# A nanobody against a Paenibacillaceae glyoxalase-family protein

The starting design was a 121-residue nanobody whose CDR2 and CDR3 loops lay against a glyoxalase/bleomycin resistance/extradiol dioxygenase family protein from Paenibacillaceae.

Target sequence: MAEFYPMPMFVKLNVRDLEKSVKWYREAVGFEAVFVMQGMAHLRGAKYQDVMLLAGGAADEEKGIGVVINFSTDDIESLADQARNAKAEIVEGPVIRPWNAKELVIQDIDGYIITFSAPIDIHKKFDEAIDGIR

Starting nanobody: QVQLVESGGGSVQAGGSLRLSCAASGYTSSIRLVAWFRQAPGKGDERVAVIHTVVGGTNYADSVKGRFTISQDNAKNTVYLQMNSLKPEDTALYYCASGRYGGGPGEYGNWGQGTQVTVSS

In silico complex, binder last:
Amino acid sequence: MAEFYPMPMFVKLNVRDLEKSVKWYREAVGFEAVFVMQGMAHLRGAKYQDVMLLAGGAADEEKGIGVVINFSTDDIESLADQARNAKAEIVEGPVIRPWNAKELVIQDIDGYIITFSAPIDIHKKFDEAIDGIR
Amino acid sequence: QVQLVESGGGSVQAGGSLRLSCAASGYTSSIRLVAWFRQAPGKGDERVAVIHTVVGGTNYADSVKGRFTISQDNAKNTVYLQMNSLKPEDTALYYCASGRYGGGPGEYGNWGQGTQVTVSS
């Protein structure tokens, strides 16, 4: 029996300038526009890594407070090089974390924090990774 | 409004160290980034270090990597720049700035008055 996979969760982000954000996501982190219409762009980085950008929200409000968007990647060093070449604001990393992950933390041009993480040991289970830090 | 006050500048011989402080007051909970910029005579502004005050991440200009360290003490609303192995080329007016988005000087909304650092041969 085939398993039902509902549409993966994705985020919708209010942005100050839709065209600049579409360009930034493409150049800095490799998210390509899948569908664009007036006031909206739907972006995709990898399978199941979708971000929707929405123009014209409360543009003067602080954005992304209390939320960090996290994506997995299988090549964090190449992603870091891409972000550096695009002069993205890399907040931290690539840096090794104690939970079996190397992480790259980037701030987008509206202040949203995005973390990309890659496993260090792909054979280590989550419970094994956190046993040494509790 | 956020107010920023730098301190810790002065004169030092090459190879020496200085620690700069950037004390913030006012609406400090709105600060996401604090950066140190410097301006040497006859040169443009250079961002030498930045810290994200919420997630704690840091970045440095290539010219200072390994010699300068930016850090924060959130209990004191203060950001520090530890400058080691100073060179005459580090002579500049150092000033801190705060903002949300990062990037060049125009992206920062609050600025300190600056503190002079002079490194002699």

Numbering runs sequentially along each chain, without an antibody scheme. In CDR2, H52 rested on target V91 and I113 and hydrogen-bonded to Q107, while T58 and N59 bonded to the target backbone at V91 and I90. In CDR3, R100 lay against target E62 and Y101 against target R16, D110 and G111, and both made backbone hydrogen bonds to target Q107. Target E89 received a backbone hydrogen bond from nanobody G103 and a salt bridge from framework R47.

Nothing was measured in a laboratory: structures and outcomes alike came from a prediction model.

## Round 1: Positions 32, 33, 57 and 58

The mutations were R to L at position 32, L to F at 33, G to A at 57 and T to E at 58. Against the starting design, the predicted advantage in binding went to the original, which was kept.

T58 had paired backbones with target V91, while the other three only grazed the target. The variant could not be placed reliably, so its contacts offered no explanation.

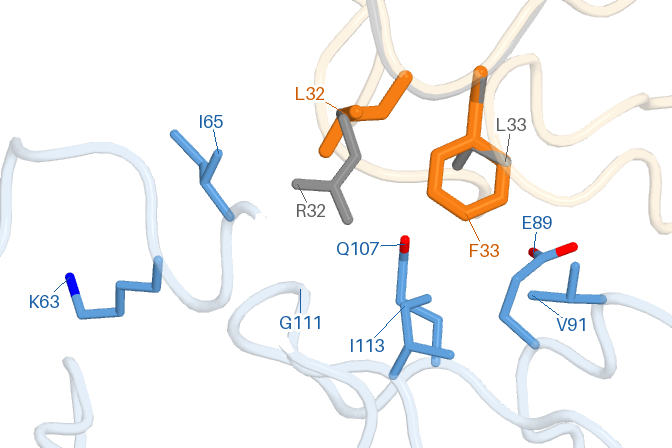
R32L and L33F, overlaid on the earlier pose near target I65, E89 and Q107, with old side chains gray, new ones orange and target residues blue. In every panel, a dashed line is a polar contact in that particular model; some don't hold up in repeat predictions, and the text doesn't count them.

## Round 2: Positions 55 and 58

V to I at position 55 came with T to A at 58. The pair seemed to leave predicted affinity higher, and was carried forward.

V55 had only brushed target V91, whereas I55 packed against target I113, its extra carbon plausibly reaching further into this hydrophobic patch. A58 kept the main-chain bond to target V91, which needs no threonine hydroxyl. Nanobody L33 also settled against target E89. Neither mutation was tested alone.

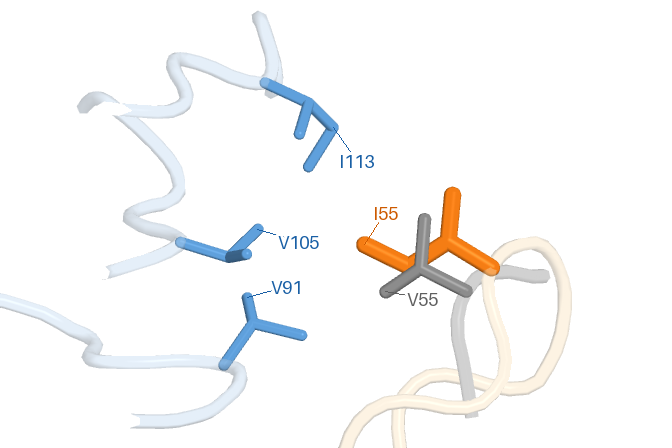
V55I beside target V91, V105 and I113.

## Round 3: Positions 57 and 59

This round combined G to Y at position 57 with N to V at 59. In silico, affinity declined sharply relative to the best design so far, and both were dropped.

No dependable pose emerged. N59 had touched target I90 and hydrogen-bonded to its backbone, which a valine side chain cannot do. Tyrosine may also have crowded the spot beside target V91 and E92.

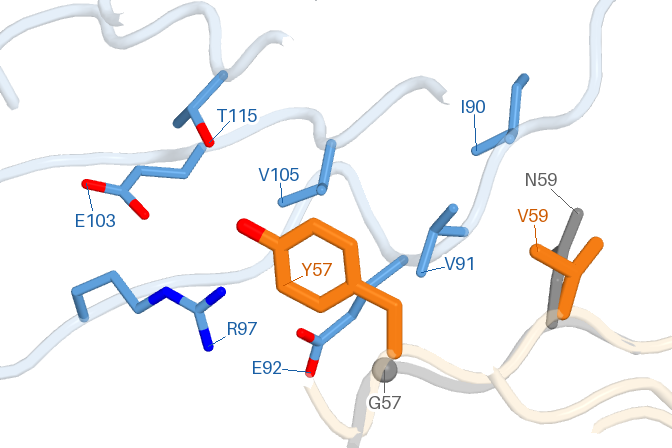
G57Y and N59V, overlaid on the earlier pose near target I90, V91 and E92.

## Round 4: Positions 50 and 100

In the presence of V to N at position 50 and R to K at 100, predicted binding appeared diminished. Neither was retained.

V50 had skimmed target E89, and R100 had contacted target E62 and Q107. Lysine preserved the positive charge, yet the model found no convincing placement, leaving the cause unclear.

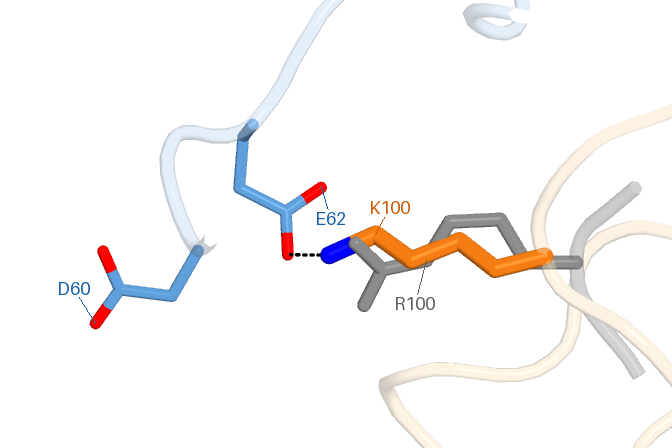
R100K near target D60 and E62.

## Round 5: Positions 33, 57, 58 and 101

The variant carried L to P at position 33, G to D at 57, A to E at 58 and Y to H at 101. It looked like a large step backward in the prediction and was discarded.

Its position on the target was unresolved. L33 had leaned on target E89, and Y101 on target R16, D110 and G111. Proline restricts the backbone, and two new carboxylates near target E92 might have been repelled, but no single cause could be assigned.

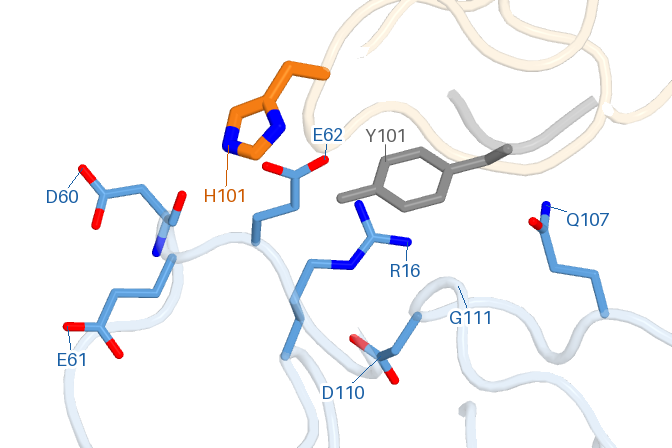
Y101H, overlaid on the earlier pose near target R16, D110 and G111.

## Round 6: Positions 57 and 59

G to F at position 57 was paired with N to M at 59. The best design so far held a wide advantage in predicted binding and stayed in place.

As in round 3, a ring replaced glycine, the amide that bonded to target I90 disappeared, and no trustworthy pose remained. Either change could have been responsible.

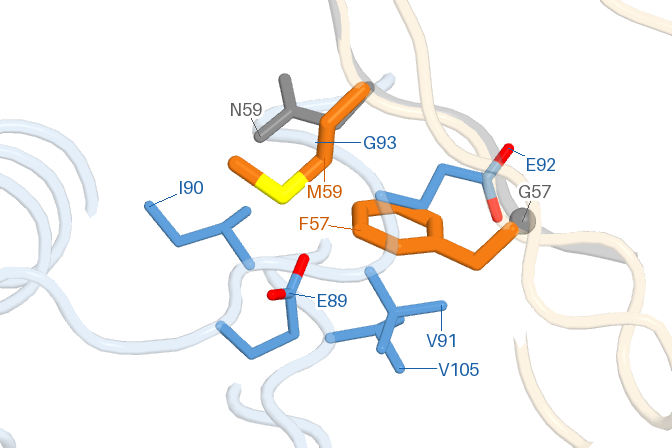
N59M and G57F, overlaid on the earlier pose near target I90, V91 and E92.

## Round 7: Positions 33, 99, 100 and 105

The mutations were L to N at position 33, G to K at 99, R to S at 100 and P to A at 105. They seemed to raise modelled affinity, and all four were adopted.

The pose shifted. N33 exchanged leucine's packing on target E89 for a hydrogen bond to target Q107. K99 formed a salt bridge with target E89 where glycine had made no stable contact, and nanobody Y108 gained a hydrogen bond to the same glutamate. S100 gave up arginine's contacts, A105 grazed target I109, and Y101 moved from target R16, D110 and G111 to E62. Better polar pairing around target E89 and Q107 may have outweighed the losses.

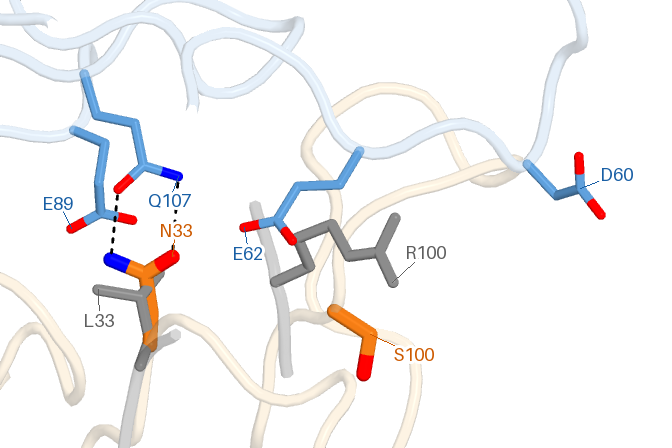
L33N and R100S near target E62, E89 and Q107.

## Round 8: Positions 103 and 108

With G to M at position 103 and Y to K at 108, computed affinity fell far below that of the best design so far. Both were abandoned.

G103 had lightly touched target R16, and Y108 had bonded to target E89. Although lysine could in principle pair with that glutamate, no credible complex resulted. Methionine may also have restricted the glycine-rich loop.

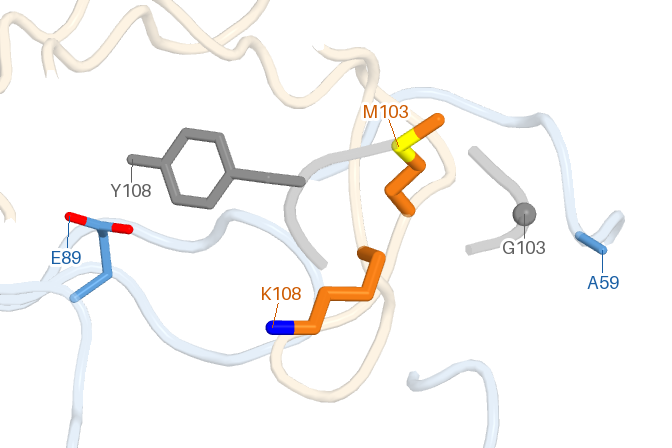
G103M and Y108K, overlaid on the earlier pose near target A59 and E89.

## Round 9: Positions 57 and 108

In the presence of G to R at position 57 and Y to W at 108, predicted binding appeared greatly diminished, and the variant was set aside.

The pose was again uncertain. Tryptophan lacks the hydroxyl that presumably linked Y108 to target E89. Small, aromatic, acidic and basic replacements for G57 had now all accompanied losses, suggesting a need for glycine's flexibility, though none was tested alone.

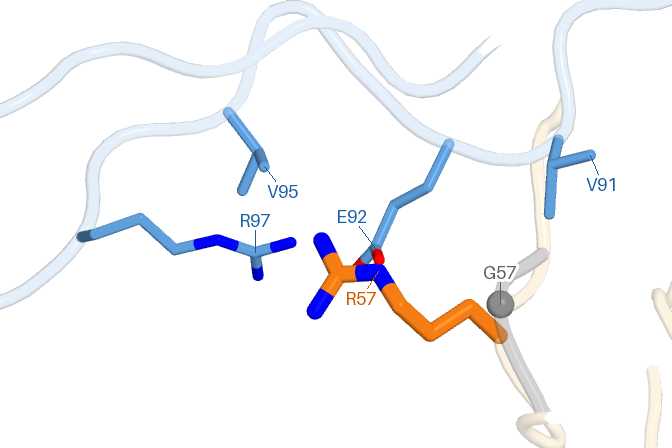
G57R, overlaid on the earlier pose near target V91, E92 and R97.

## Round 10: Positions 32, 101, 102 and 108

This round introduced R to E at position 32, Y to V at 101, G to L at 102 and Y to G at 108. The mutant looked like a major setback in the model and was not kept.

It had no well-defined pose. R32 had formed a salt bridge with target E62, so reversing its charge probably brought repulsion. The rings that met target E62 and E89 were also gone, and leucine added bulk where G102 had skirted target R16, A59 and D60.

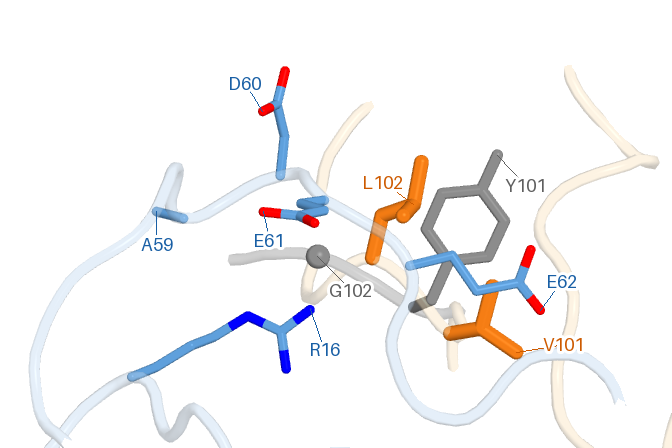
G102L and Y101V, overlaid on the earlier pose near target R16, D60 and E62.

## Round 11: Positions 104 and 107

G to Y at position 104 came with E to D at 107. The variant had a large predicted advantage in binding and became the best design so far.

G104 had made no lasting contact, but Y104 packed on W24 in a target helix. Neither acid at nanobody position 107 engaged the target steadily. The pose shifted: K99 added packing against target E89, Y101 returned from target E62 to R16 and D110, and H52 lost its bond to target Q107. The new aromatic contact was the likeliest source of the gain, although D107 could have reshaped the loop.

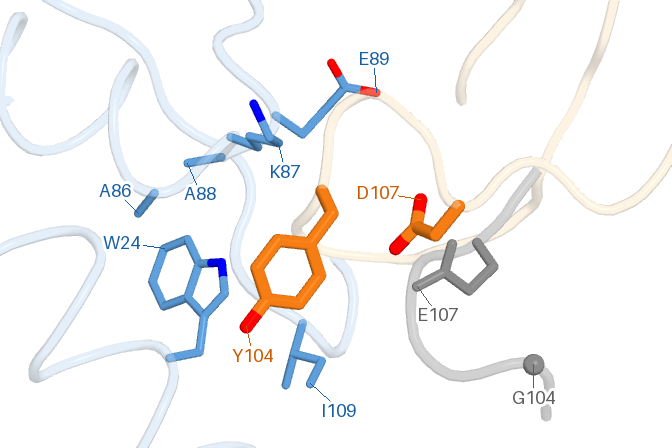
G104Y and E107D near target W24, K87 and E89, with the old nanobody overlaid on the new pose.

## Round 12: Positions 59 and 108

The mutations N to R at position 59 and Y to Q at 108 seemed to leave predicted affinity much lower. Neither was carried forward.

The original residues had hydrogen-bonded to target I90 and E89, respectively. Both replacements can donate hydrogen bonds, yet the variant could not be positioned with confidence, so reach and shape probably mattered too.

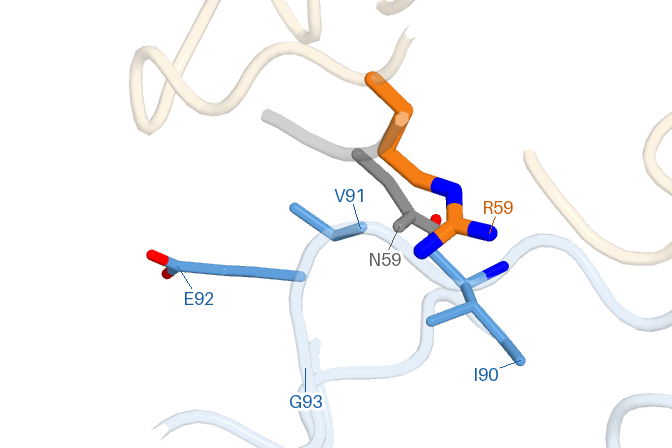
N59R near target I90, V91 and E92.

## Round 13: Positions 33, 58, 104 and 105

The changes were N to L at position 33, A to T at 58, Y to G at 104 and A to P at 105. In silico, affinity dropped steeply relative to the best design so far, which was retained.

These reversions left no reliable pose. They removed the amide that bonded to target Q107 and the ring on target W24. A105 had paired backbones with target K87, and proline, lacking a backbone NH, may have been unable to do so.

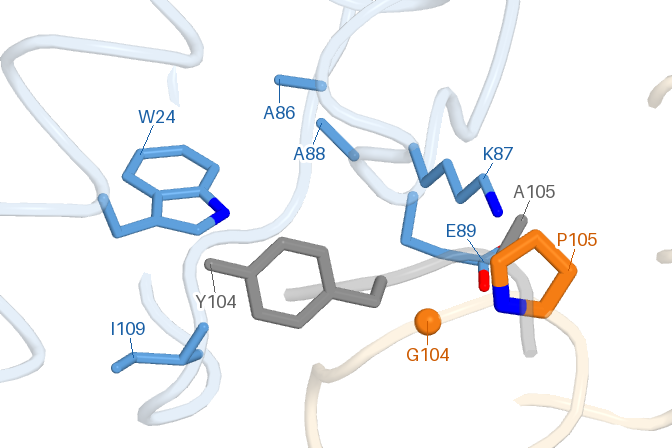
Y104G and A105P near target W24, K87 and E89.

## Round 14: Positions 52 and 101

With H to F at position 52 and Y to W at 101, modelled binding appeared much weaker, and the pair was dropped.

F52 kept histidine's contact with target V91 and added E89, while W101 held target R16 but lost D110. New contacts arose elsewhere, including a backbone bond between nanobody G103 and target I109. However, A58 lost its backbone bond to target V91, G102 its bond to target Q107, and K99 its packing on target E89. The larger rings may have pushed the loops out of register.

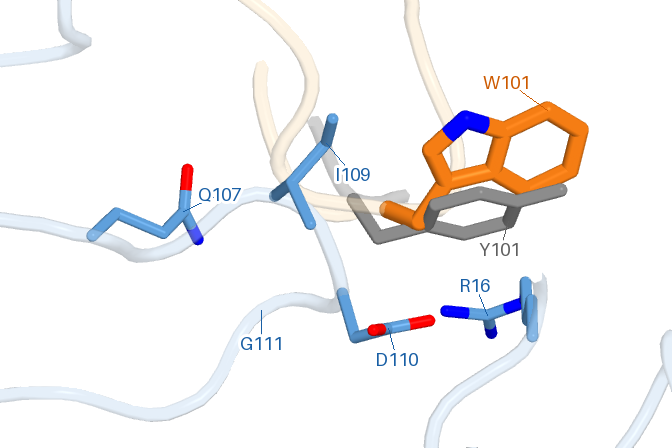
Y101W near target R16, I109 and D110.

## Round 15: Positions 32, 50, 58 and 101

The variant combined R to H at position 32, V to Y at 50, A to Y at 58 and Y to V at 101. It looked like a step backward in the prediction and was not adopted.

H32 traded the salt bridge with target E62 for packing on I65, and V101 kept target R16 but lost D110. Y50 pressed on target E89 and V91, and Y58 preserved the backbone pairing with V91. Nanobody G102 lost its bonds to target Q107 and I109, and G103 switched in a bond to I109 while losing one to W24. The added packing apparently did not compensate.

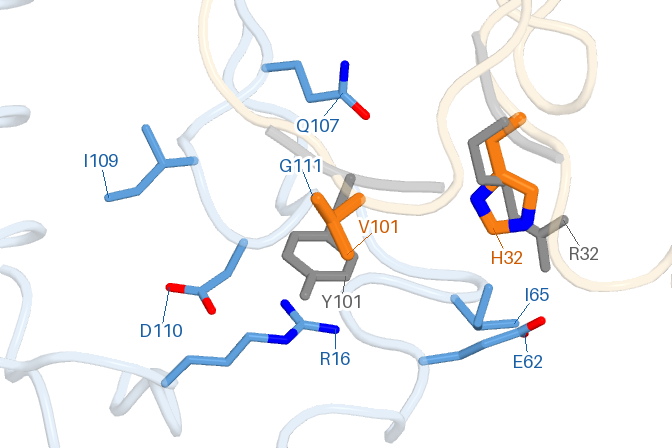
Y101V and R32H near target R16, E62, I65 and D110.

## Round 16: Positions 99 and 108

K to R at position 99 was paired with Y to F at 108. Predicted binding strongly favored the best design so far, and both mutations were discarded.

R99 preserved the salt bridge and packing with target E89, but F108, lacking a hydroxyl, only brushed that glutamate. Nanobody Y101 lost target D110, and G102 lost its bonds to target Q107 and I109, despite new contacts elsewhere. The missing hydroxyl was a plausible cause, though bulkier arginine could also have displaced the loop.

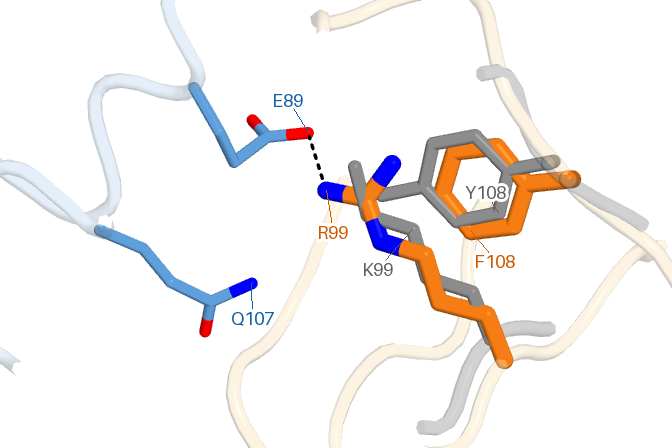
K99R and Y108F near target E89 and Q107.

## The final design and what the target wants

The best design overall came from round 11 and combined the mutations of rounds 2, 7 and 11. It had a confidently modelled interface and was predicted to bind far better than the start.

Final nanobody: QVQLVESGGGSVQAGGSLRLSCAASGYTSSIRNVAWFRQAPGKGDERVAVIHTVIGGANYADSVKGRFTISQDNAKNTVYLQMNSLKPEDTALYYCASKSYGGYAGDYGNWGQGTQVTVSS

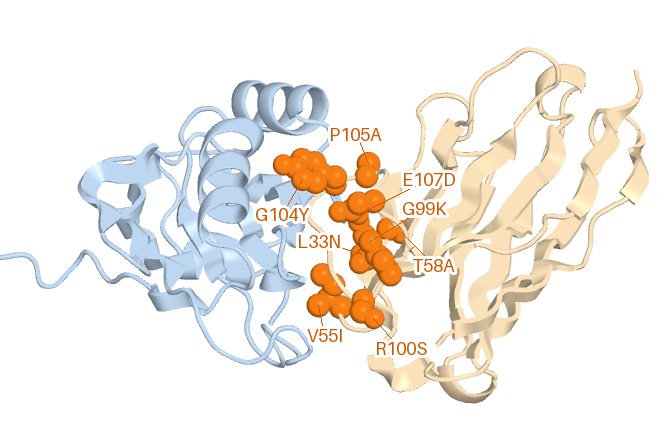
The final complex, with the target pale blue, the nanobody pale orange and side chains that differ from the start as orange spheres.

The predictions favored surrounding target E89 with positive charges at nanobody positions 47 and 99 and a tyrosine hydroxyl at 108. They favored arginine at 32 for target E62, and asparagines at 33 and 59 for target Q107 and the I90 backbone. Packing came from H52 and I55 on the target's V91 and I113 patch, Y101 on target R16 and D110, and Y104 on target W24.

Main-chain bonds mattered as well: nanobody A58 paired with target V91, G102 with target I109, G103 with target E89 and A105 with target K87. The predictions argued against replacing glycines 57, 102 and 103, restoring proline at 105, removing the positive charge at 32, or exchanging N59, Y101 or Y108, even for similar residues. Because every round changed several positions, these preferences remain inferences from combinations.